# Variants of a minibinder against 5-hydroxyisourate hydrolase

The target was 5-hydroxyisourate hydrolase.

Target sequence: MTGLSTHVLDAVTGRPARGVRVTLLDATGSELASGTTDSDGRIAELAGSVLAAGRYQLVFDTGTWFSDNAIEGFYPEVIISFVADGTAGRLHIPLLLSPYAYSTYRGS

Starting binder sequence: GAFNFRKDAEEIFKQLEKLEKIVEKLEKELPEELLESERFLVLYMVVPMVENFRRNAESVEKSPDAKKIVKFQQKILKNMNKFAEELQEILAQ

Backbone model:
Amino acid sequence: MTGLSTHVLDAVTGRPARGVRVTLLDATGSELASGTTDSDGRIAELAGSVLAAGRYQLVFDTGTWFSDNAIEGFYPEVIISFVADGTAGRLHIPLLLSPYAYSTYRGS
Amino acid sequence: GAFNFRKDAEEIFKQLEKLEKIVEKLEKELPEELLESERFLVLYMVVPMVENFRRNAESVEKSPDAKKIVKFQQKILKNMNKFAEELQEILAQ
């Protein structure tokens, strides 16, 4: 376990959201990594090493996931901007997703 | 028989209050491995999401999506109260 992980949960059912494409961008908007949530709704290692200090974005392709599950959802994507301080060993940034609301927090 | 925002919102507020009390108790009483579980995590994160609905209910009422928003909040709370009750049963064992 290194770097960055995420976890997407379907707030309506309380179940993991499998198949969500997630992309990590640096401060310039360059793609550093991408992955797709597994059967537990997780990407355990989206980045393989501790992120250097700086600003980043996680981009969740929620629109495709809603469409794939026959859900009419408001969010074509969810973008979570965050800061890494370069000293933390691992960052965990989950997404609790519903058709018209979401929440996130910094996990560990 | 038509959509009644105030009636449905009042029921949501009641279910949220019930859920908040249960989650507070679970947070204090569950062993750490269950506090780190997906089931508890979902409960913990849902409370502030529905609290935002309560805080902004007047604005939501005016939304063209008001009925859909209320419908999903009701479904979320129904399922989360089930999850909370299941965790309370585990504590009782």

Every structure and every judgement of binding described here came from computation rather than from experiment.

## I76V

I76V appeared detrimental to predicted binding. In the starting design, I76 on binder helix 4 lay against target A11 and V12. Valine keeps the branched, nonpolar character but is one carbon shorter, and may have reached this patch less well. The mutant could not be placed reliably on the target, so that explanation was tentative. The starting design remained the running best.

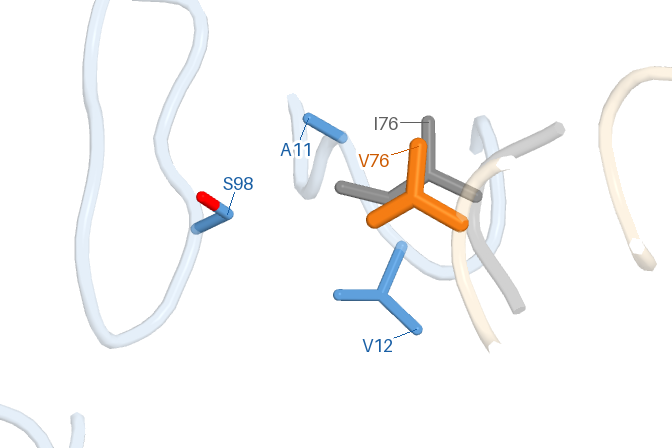
I76V near target A11, V12 and S98, with the old side chain in gray, the new one in orange and target residues in blue. In every panel, a dashed line is a polar contact in that particular model; the text counts only contacts that most of the models share.

## E38D+N79T

Following E38D+N79T, the binder was predicted to hold the target more tightly. On helix 3, E38 had only grazed target H7, P16 and D40, whereas the shorter D38 met target L9 and formed a salt bridge with target R42. On helix 4, T79 kept the hydrogen bond that N79 had made to the backbone of target V12 and added contact with target T13. Binder V42 also gained contact with target L96. Neither change could be credited alone, and both entered the running best.

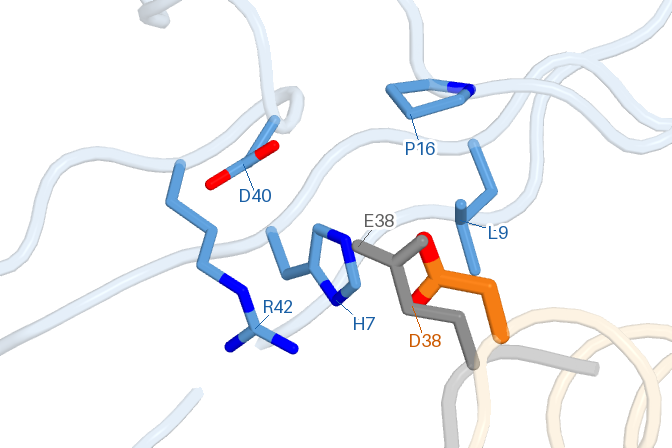
E38D with target H7, L9, P16, D40 and R42.

## F72S

Computed against the running best, F72S was positive for binding. The F72 ring on helix 4 had rested on target P99 and Y100, which the small serine hardly reached. Binder K68 meanwhile gained packing against target E72. Removing the ring may have relieved crowding beside this target loop, although the contacts did not establish that. The change was carried forward.

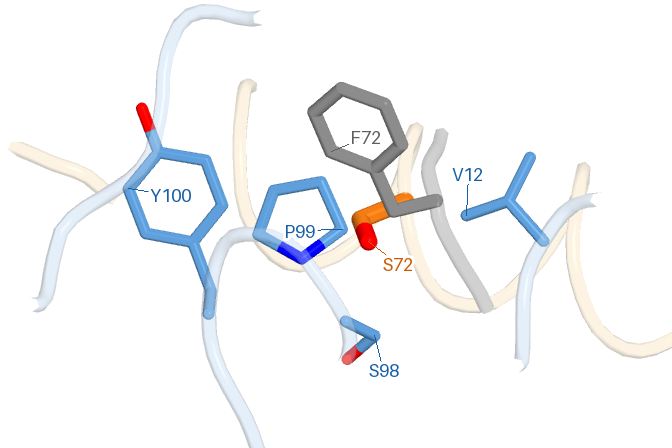
F72S with target V12, S98, P99 and Y100.

## K75M

Predicted binding strength for the K75M mutant was lower than for the running best. Both side chains at this helix 4 position lay against target V12, and binder L41 gained contact with target Y105, so the contacts did not explain the decline. Loss of the positive charge was one possible cause. K75 was retained.

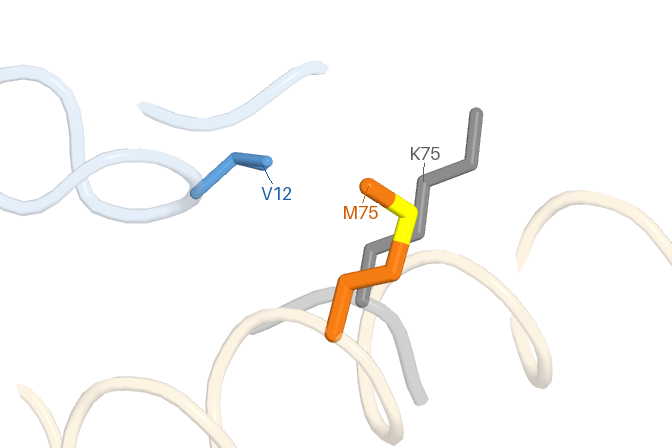
K75M beside target V12.

## T79F

T79F appeared strongly detrimental to modelled binding. T79 on helix 4 had hydrogen-bonded to the backbone of target V12 and touched target T13. Phenylalanine has no hydroxyl to offer that backbone and was probably too bulky so close to the loop. No dependable arrangement of the mutant complex emerged to confirm this, and the change was dropped.

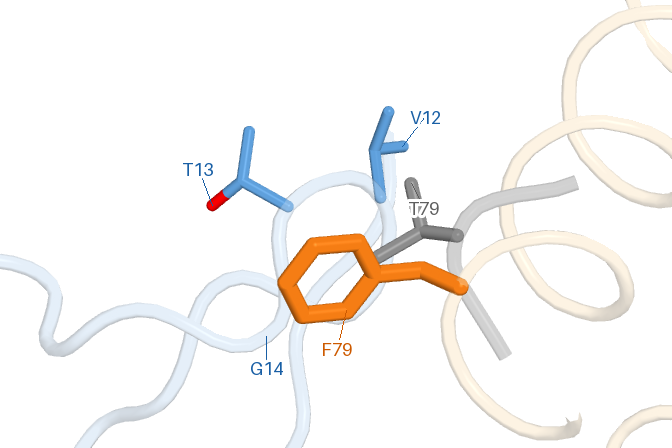
T79F with target V12, T13 and G14.

## Q73M

With Q73M, the binder was expected to bind more tightly than the running best. Glutamine and methionine at this helix 4 position both made only marginal contact with target A101, leaving the gain unexplained by contacts. A nonpolar side chain may have suited the edge of the interface, or the binder's own helix packing, better than an amide. The mutant became the running best.

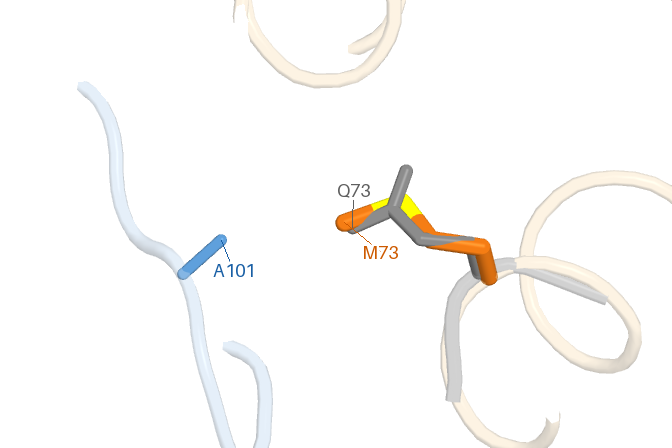
Q73M beside target A101.

## D38P

The computed outcome of D38P was negative for binding. D38 on helix 3 had sat against target L9, but proline scarcely reached it, and binder L41 lost its contact with the same leucine. Proline restricts the backbone and lacks an amide hydrogen, so it may have shifted this part of the helix away from the target strand. D38 stayed in place.

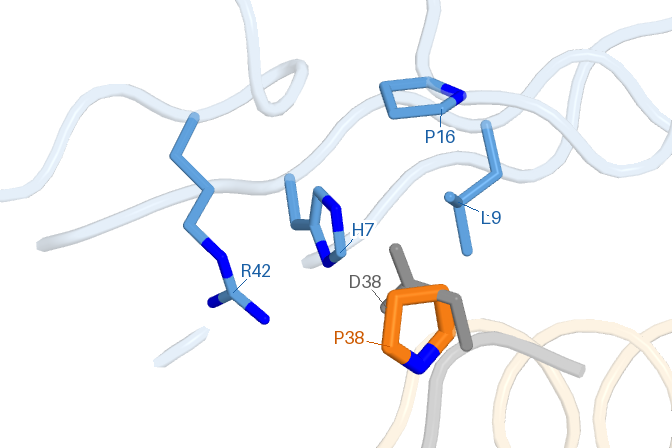
D38P with target H7, L9, P16 and R42.

## L41F+V42R

Modelled binding strength for the L41F+V42R mutant was far lower than for the running best. On helix 3, F41 kept the contact with target Y105 but exchanged target L9 for P94. Binder V42 had touched target L9, G14 and L96; the arginine kept only G14 and hydrogen-bonded to its backbone.

Binder D38 also lost target L9, while binder M45 and M80 gained target P94 and A11, respectively. Loss of the nonpolar cover over L9 was a plausible cause, although the effects of the two changes could not be separated. Neither was kept.

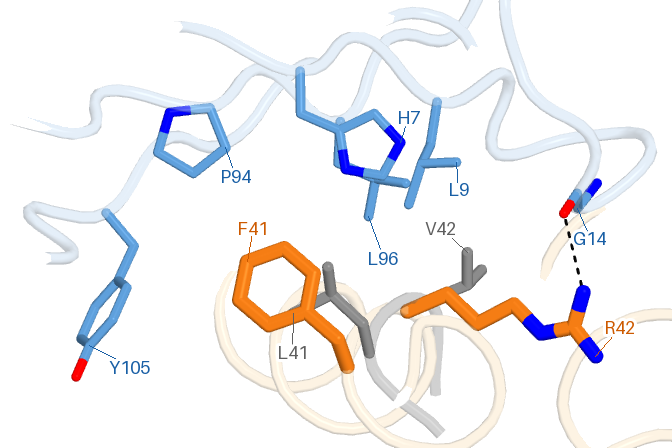
L41F+V42R with target H7, L9, G14, P94, L96 and Y105.

## M49R

M49R appeared highly detrimental to predicted binding. M49 on helix 3 had nestled against target L96, A101 and Y102. Arginine kept the latter two contacts and made hydrogen bonds to target S98, S103 and the L96 backbone. Elsewhere, binder M45 lost its backbone hydrogen bond with target S103, and binder V46 and I76 lost target L96 and A11, respectively. The new bonds probably did not repay the cost of burying a charge in a largely nonpolar site. M49 was retained.

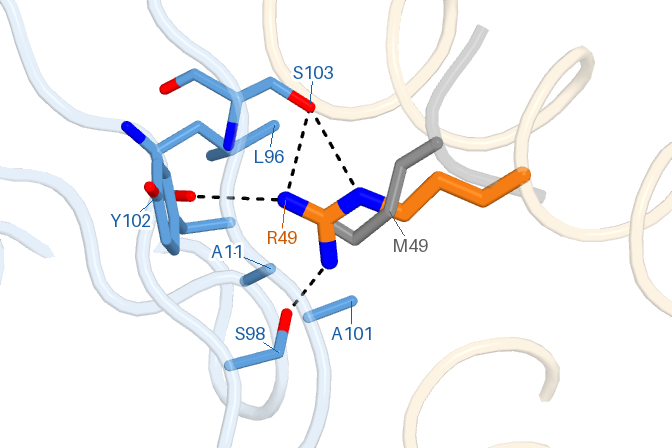
M49R with target A11, L96, S98, A101, Y102 and S103.

## M49Q

Following M49Q, the binder was predicted to bind about as tightly as the running best. Like arginine, glutamine replaced the packing on target L96 with hydrogen bonds to its backbone and to target S98 and S103, while still touching target A101 and Y102. Binder S72 gained contact with target P99. The comparison suggested that the site accepted a neutral polar group much more readily than a longer, charged one. The running best was unchanged.

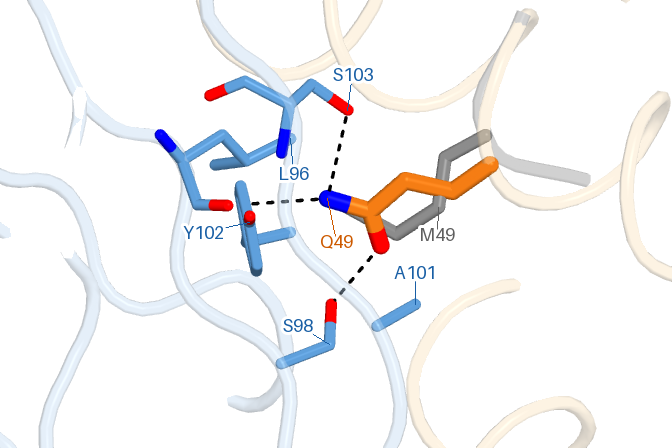
M49Q with target L96, S98, A101, Y102 and S103.

## M49W+M73L

Computed against the running best, M49W+M73L was essentially flat for binding. W49 kept methionine's partners, extended to target A11, S98 and S103, and hydrogen-bonded to S103. L73 on helix 4 had no consistent contact with the target. Binder M45, V46 and I76 lost the same interactions as with M49R, so those losses alone were unlikely to explain arginine's result. The broad ring may have offset them, but its effect was not isolated from M73L. Neither change was adopted.

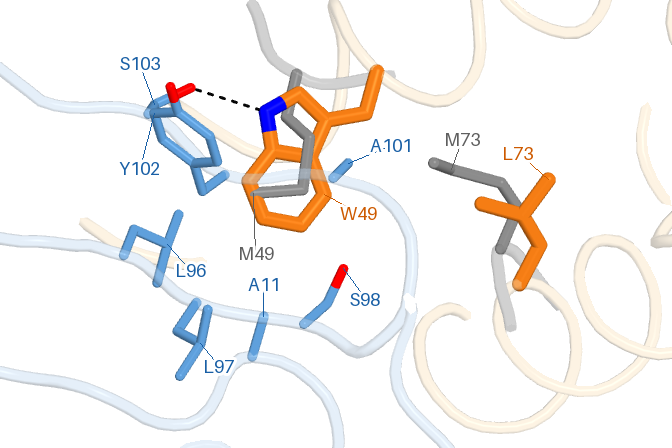
M49W+M73L with target A11, L96, L97, S98, A101, Y102 and S103.

## M49A

Predicted binding strength for the M49A mutant was much lower than for the running best. Alanine gave up methionine's packing against target L96, A101 and Y102 and only brushed target S103. Its single methyl group probably left the site unfilled, with none of the hydrogen bonds that may have compensated in the glutamine mutant. The running best kept M49.

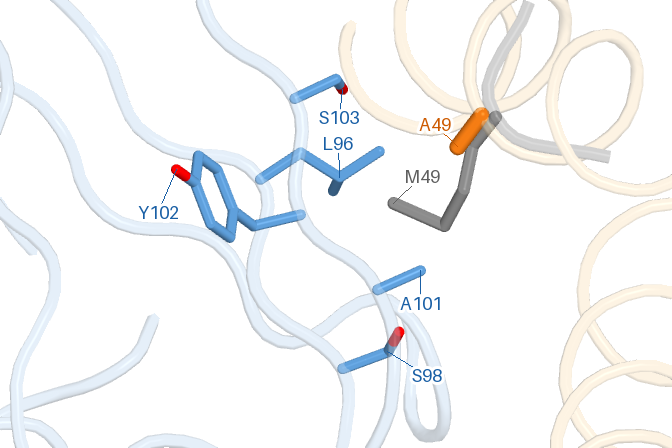
M49A with target L96, S98, A101, Y102 and S103.

## M45L+K68W

M45L+K68W appeared severely detrimental to modelled binding. On helix 3, L45 still touched target L96 and Y105 but lacked the backbone hydrogen bond between M45 and target S103. On helix 4, W68 stayed against target Y100 but gave up lysine's packing and salt bridge with target E72. Either loss could have contributed, and both changes were discarded.

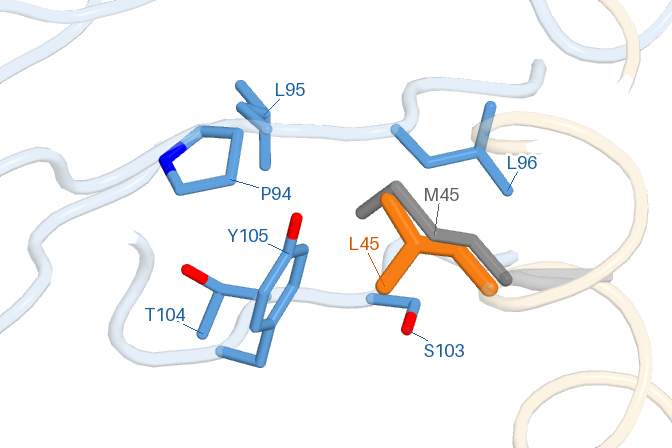
M45L with target P94, L95, L96, S103, T104 and Y105.

## V46G

After V46G, the binder was expected to hold the target far more tightly. V46 on helix 3 had pressed against target L96, which glycine only skimmed, and binder V42 also lost contact with that leucine. In exchange, binder M45 reached target P94 and L95, and binder D38 formed a hydrogen bond with target H7. Although glycine usually destabilizes helices, removing the branched side chain may have let this one settle more favorably against the target strands. The mutant became the running best.

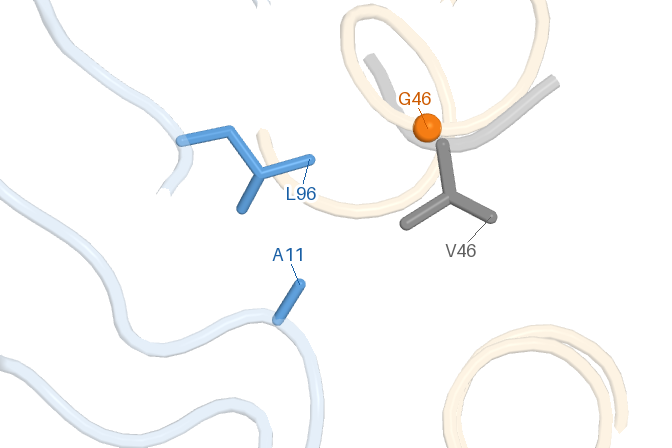
V46G with target A11 and L96.

## M45S

Relative to the running best, the computed effect of M45S on binding was negative. M45 on helix 3 had spanned target P94, L95, L96, S103, T104 and Y105. Serine preserved the backbone hydrogen bond with S103 but packed only against L96, and binder M49 lost contact with target S103. The hydrogen bond apparently could not substitute for a long, flexible side chain covering this surface. M45 was kept.

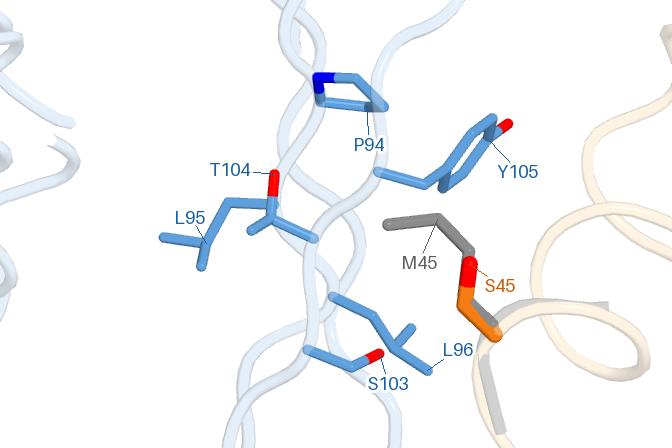
M45S with target P94, L95, L96, S103, T104 and Y105.

## V42A

Modelled binding strength for the V42A mutant was lower than for the running best. V42 on helix 3 had leaned on target L9, whereas alanine made only glancing contact with target L9 and L96. Binder M45 and M49 both lost their packing against target S103. Valine's bulk probably covered L9 and helped to position the helix. The change was dropped.

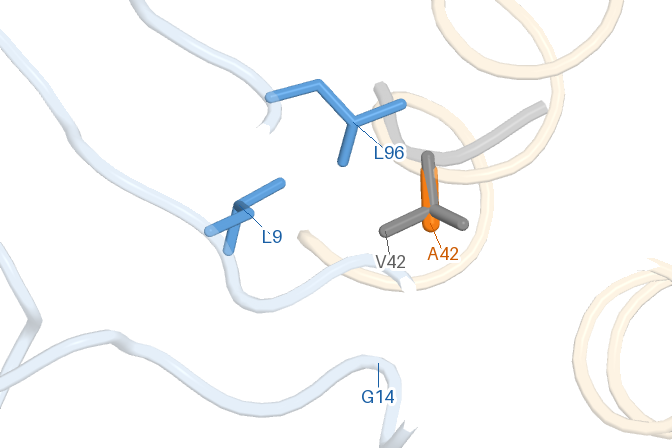
V42A with target L9, G14 and L96.

## E36R

E36R appeared inconsequential for predicted binding. E36 on helix 2 had been only just within reach of target R42, and the new arginine made no lasting target contact. Tolerance of a charge reversal suggested that this position lay outside the working interface. E36 was left in place.

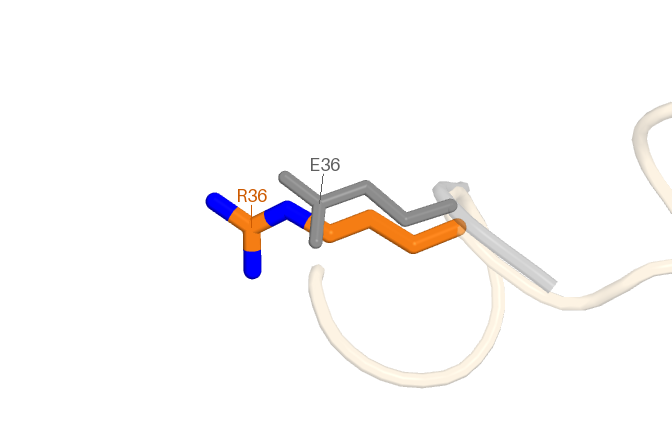
E36R, with no target residue close enough to be drawn.

## K75R

Following K75R, the binder was expected to bind about as tightly as the running best. Arginine on helix 4 lay against target V12, as lysine had. Both offer a long aliphatic stem with a positive tip, and since neutral methionine had fared worse with the same contact, a charged or polar end may have mattered here. The running best kept K75.

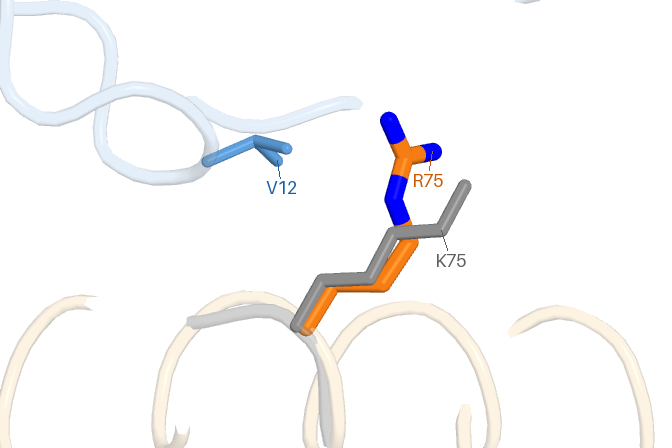
K75R beside target V12.

## The final design and what the target favored

The best design overall carried E38D+V46G+F72S+Q73M+N79T. Its predicted binding was far better than that of the starting design, and its interface was modelled with confidence.

Final binder sequence: GAFNFRKDAEEIFKQLEKLEKIVEKLEKELPEELLESDRFLVLYMGVPMVENFRRNAESVEKSPDAKKIVKSMQKILKTMNKFAEELQEILAQ

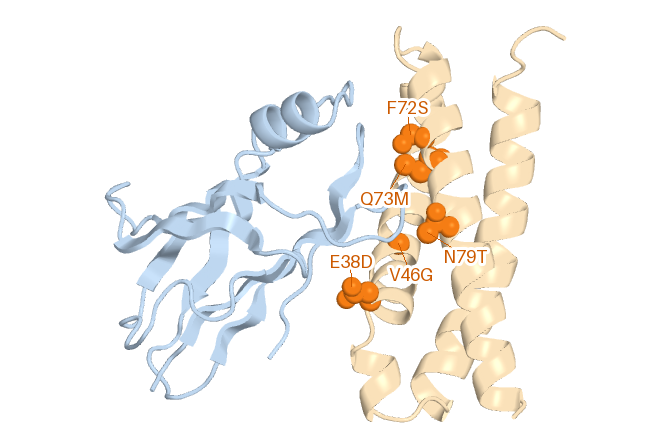
The whole final complex, with the target in pale blue, the binder in pale orange and side chains that differ from the start as orange spheres.

On binder helix 3, the predictions favored mostly nonpolar cover for the target strands. D38, L41 and V42 surrounded target L9, with D38 also hydrogen-bonded to target H7, and Y44 met target Y105. A long methionine suited position 45, spanning target P94 to L96 and S103 to Y105, while glycine did much better than valine at position 46. Position 49 called for a sizeable neutral side chain near target L96, A101 and Y102: methionine, glutamine or, at least alongside M73L, tryptophan.

On binder helix 4, the predictions favored isoleucine at 76 against target A11 and V12, a small hydrogen-bonding residue at 79 for the V12 backbone, and lysine or arginine at 75. Serine was preferred to phenylalanine at 72, and methionine to glutamine at 73. Binder F83 covered target G14, binder D65, K68 and I69 gathered around target Y100, and K68 paired with target E72.

The predictions disfavored alanine at binder position 42 or 49, serine at 45, valine at 76, proline at 38, arginine at 49, methionine at 75 and phenylalanine at 79. They also argued against the paired changes that uncovered target L9 or removed the polar links to target S103 and E72.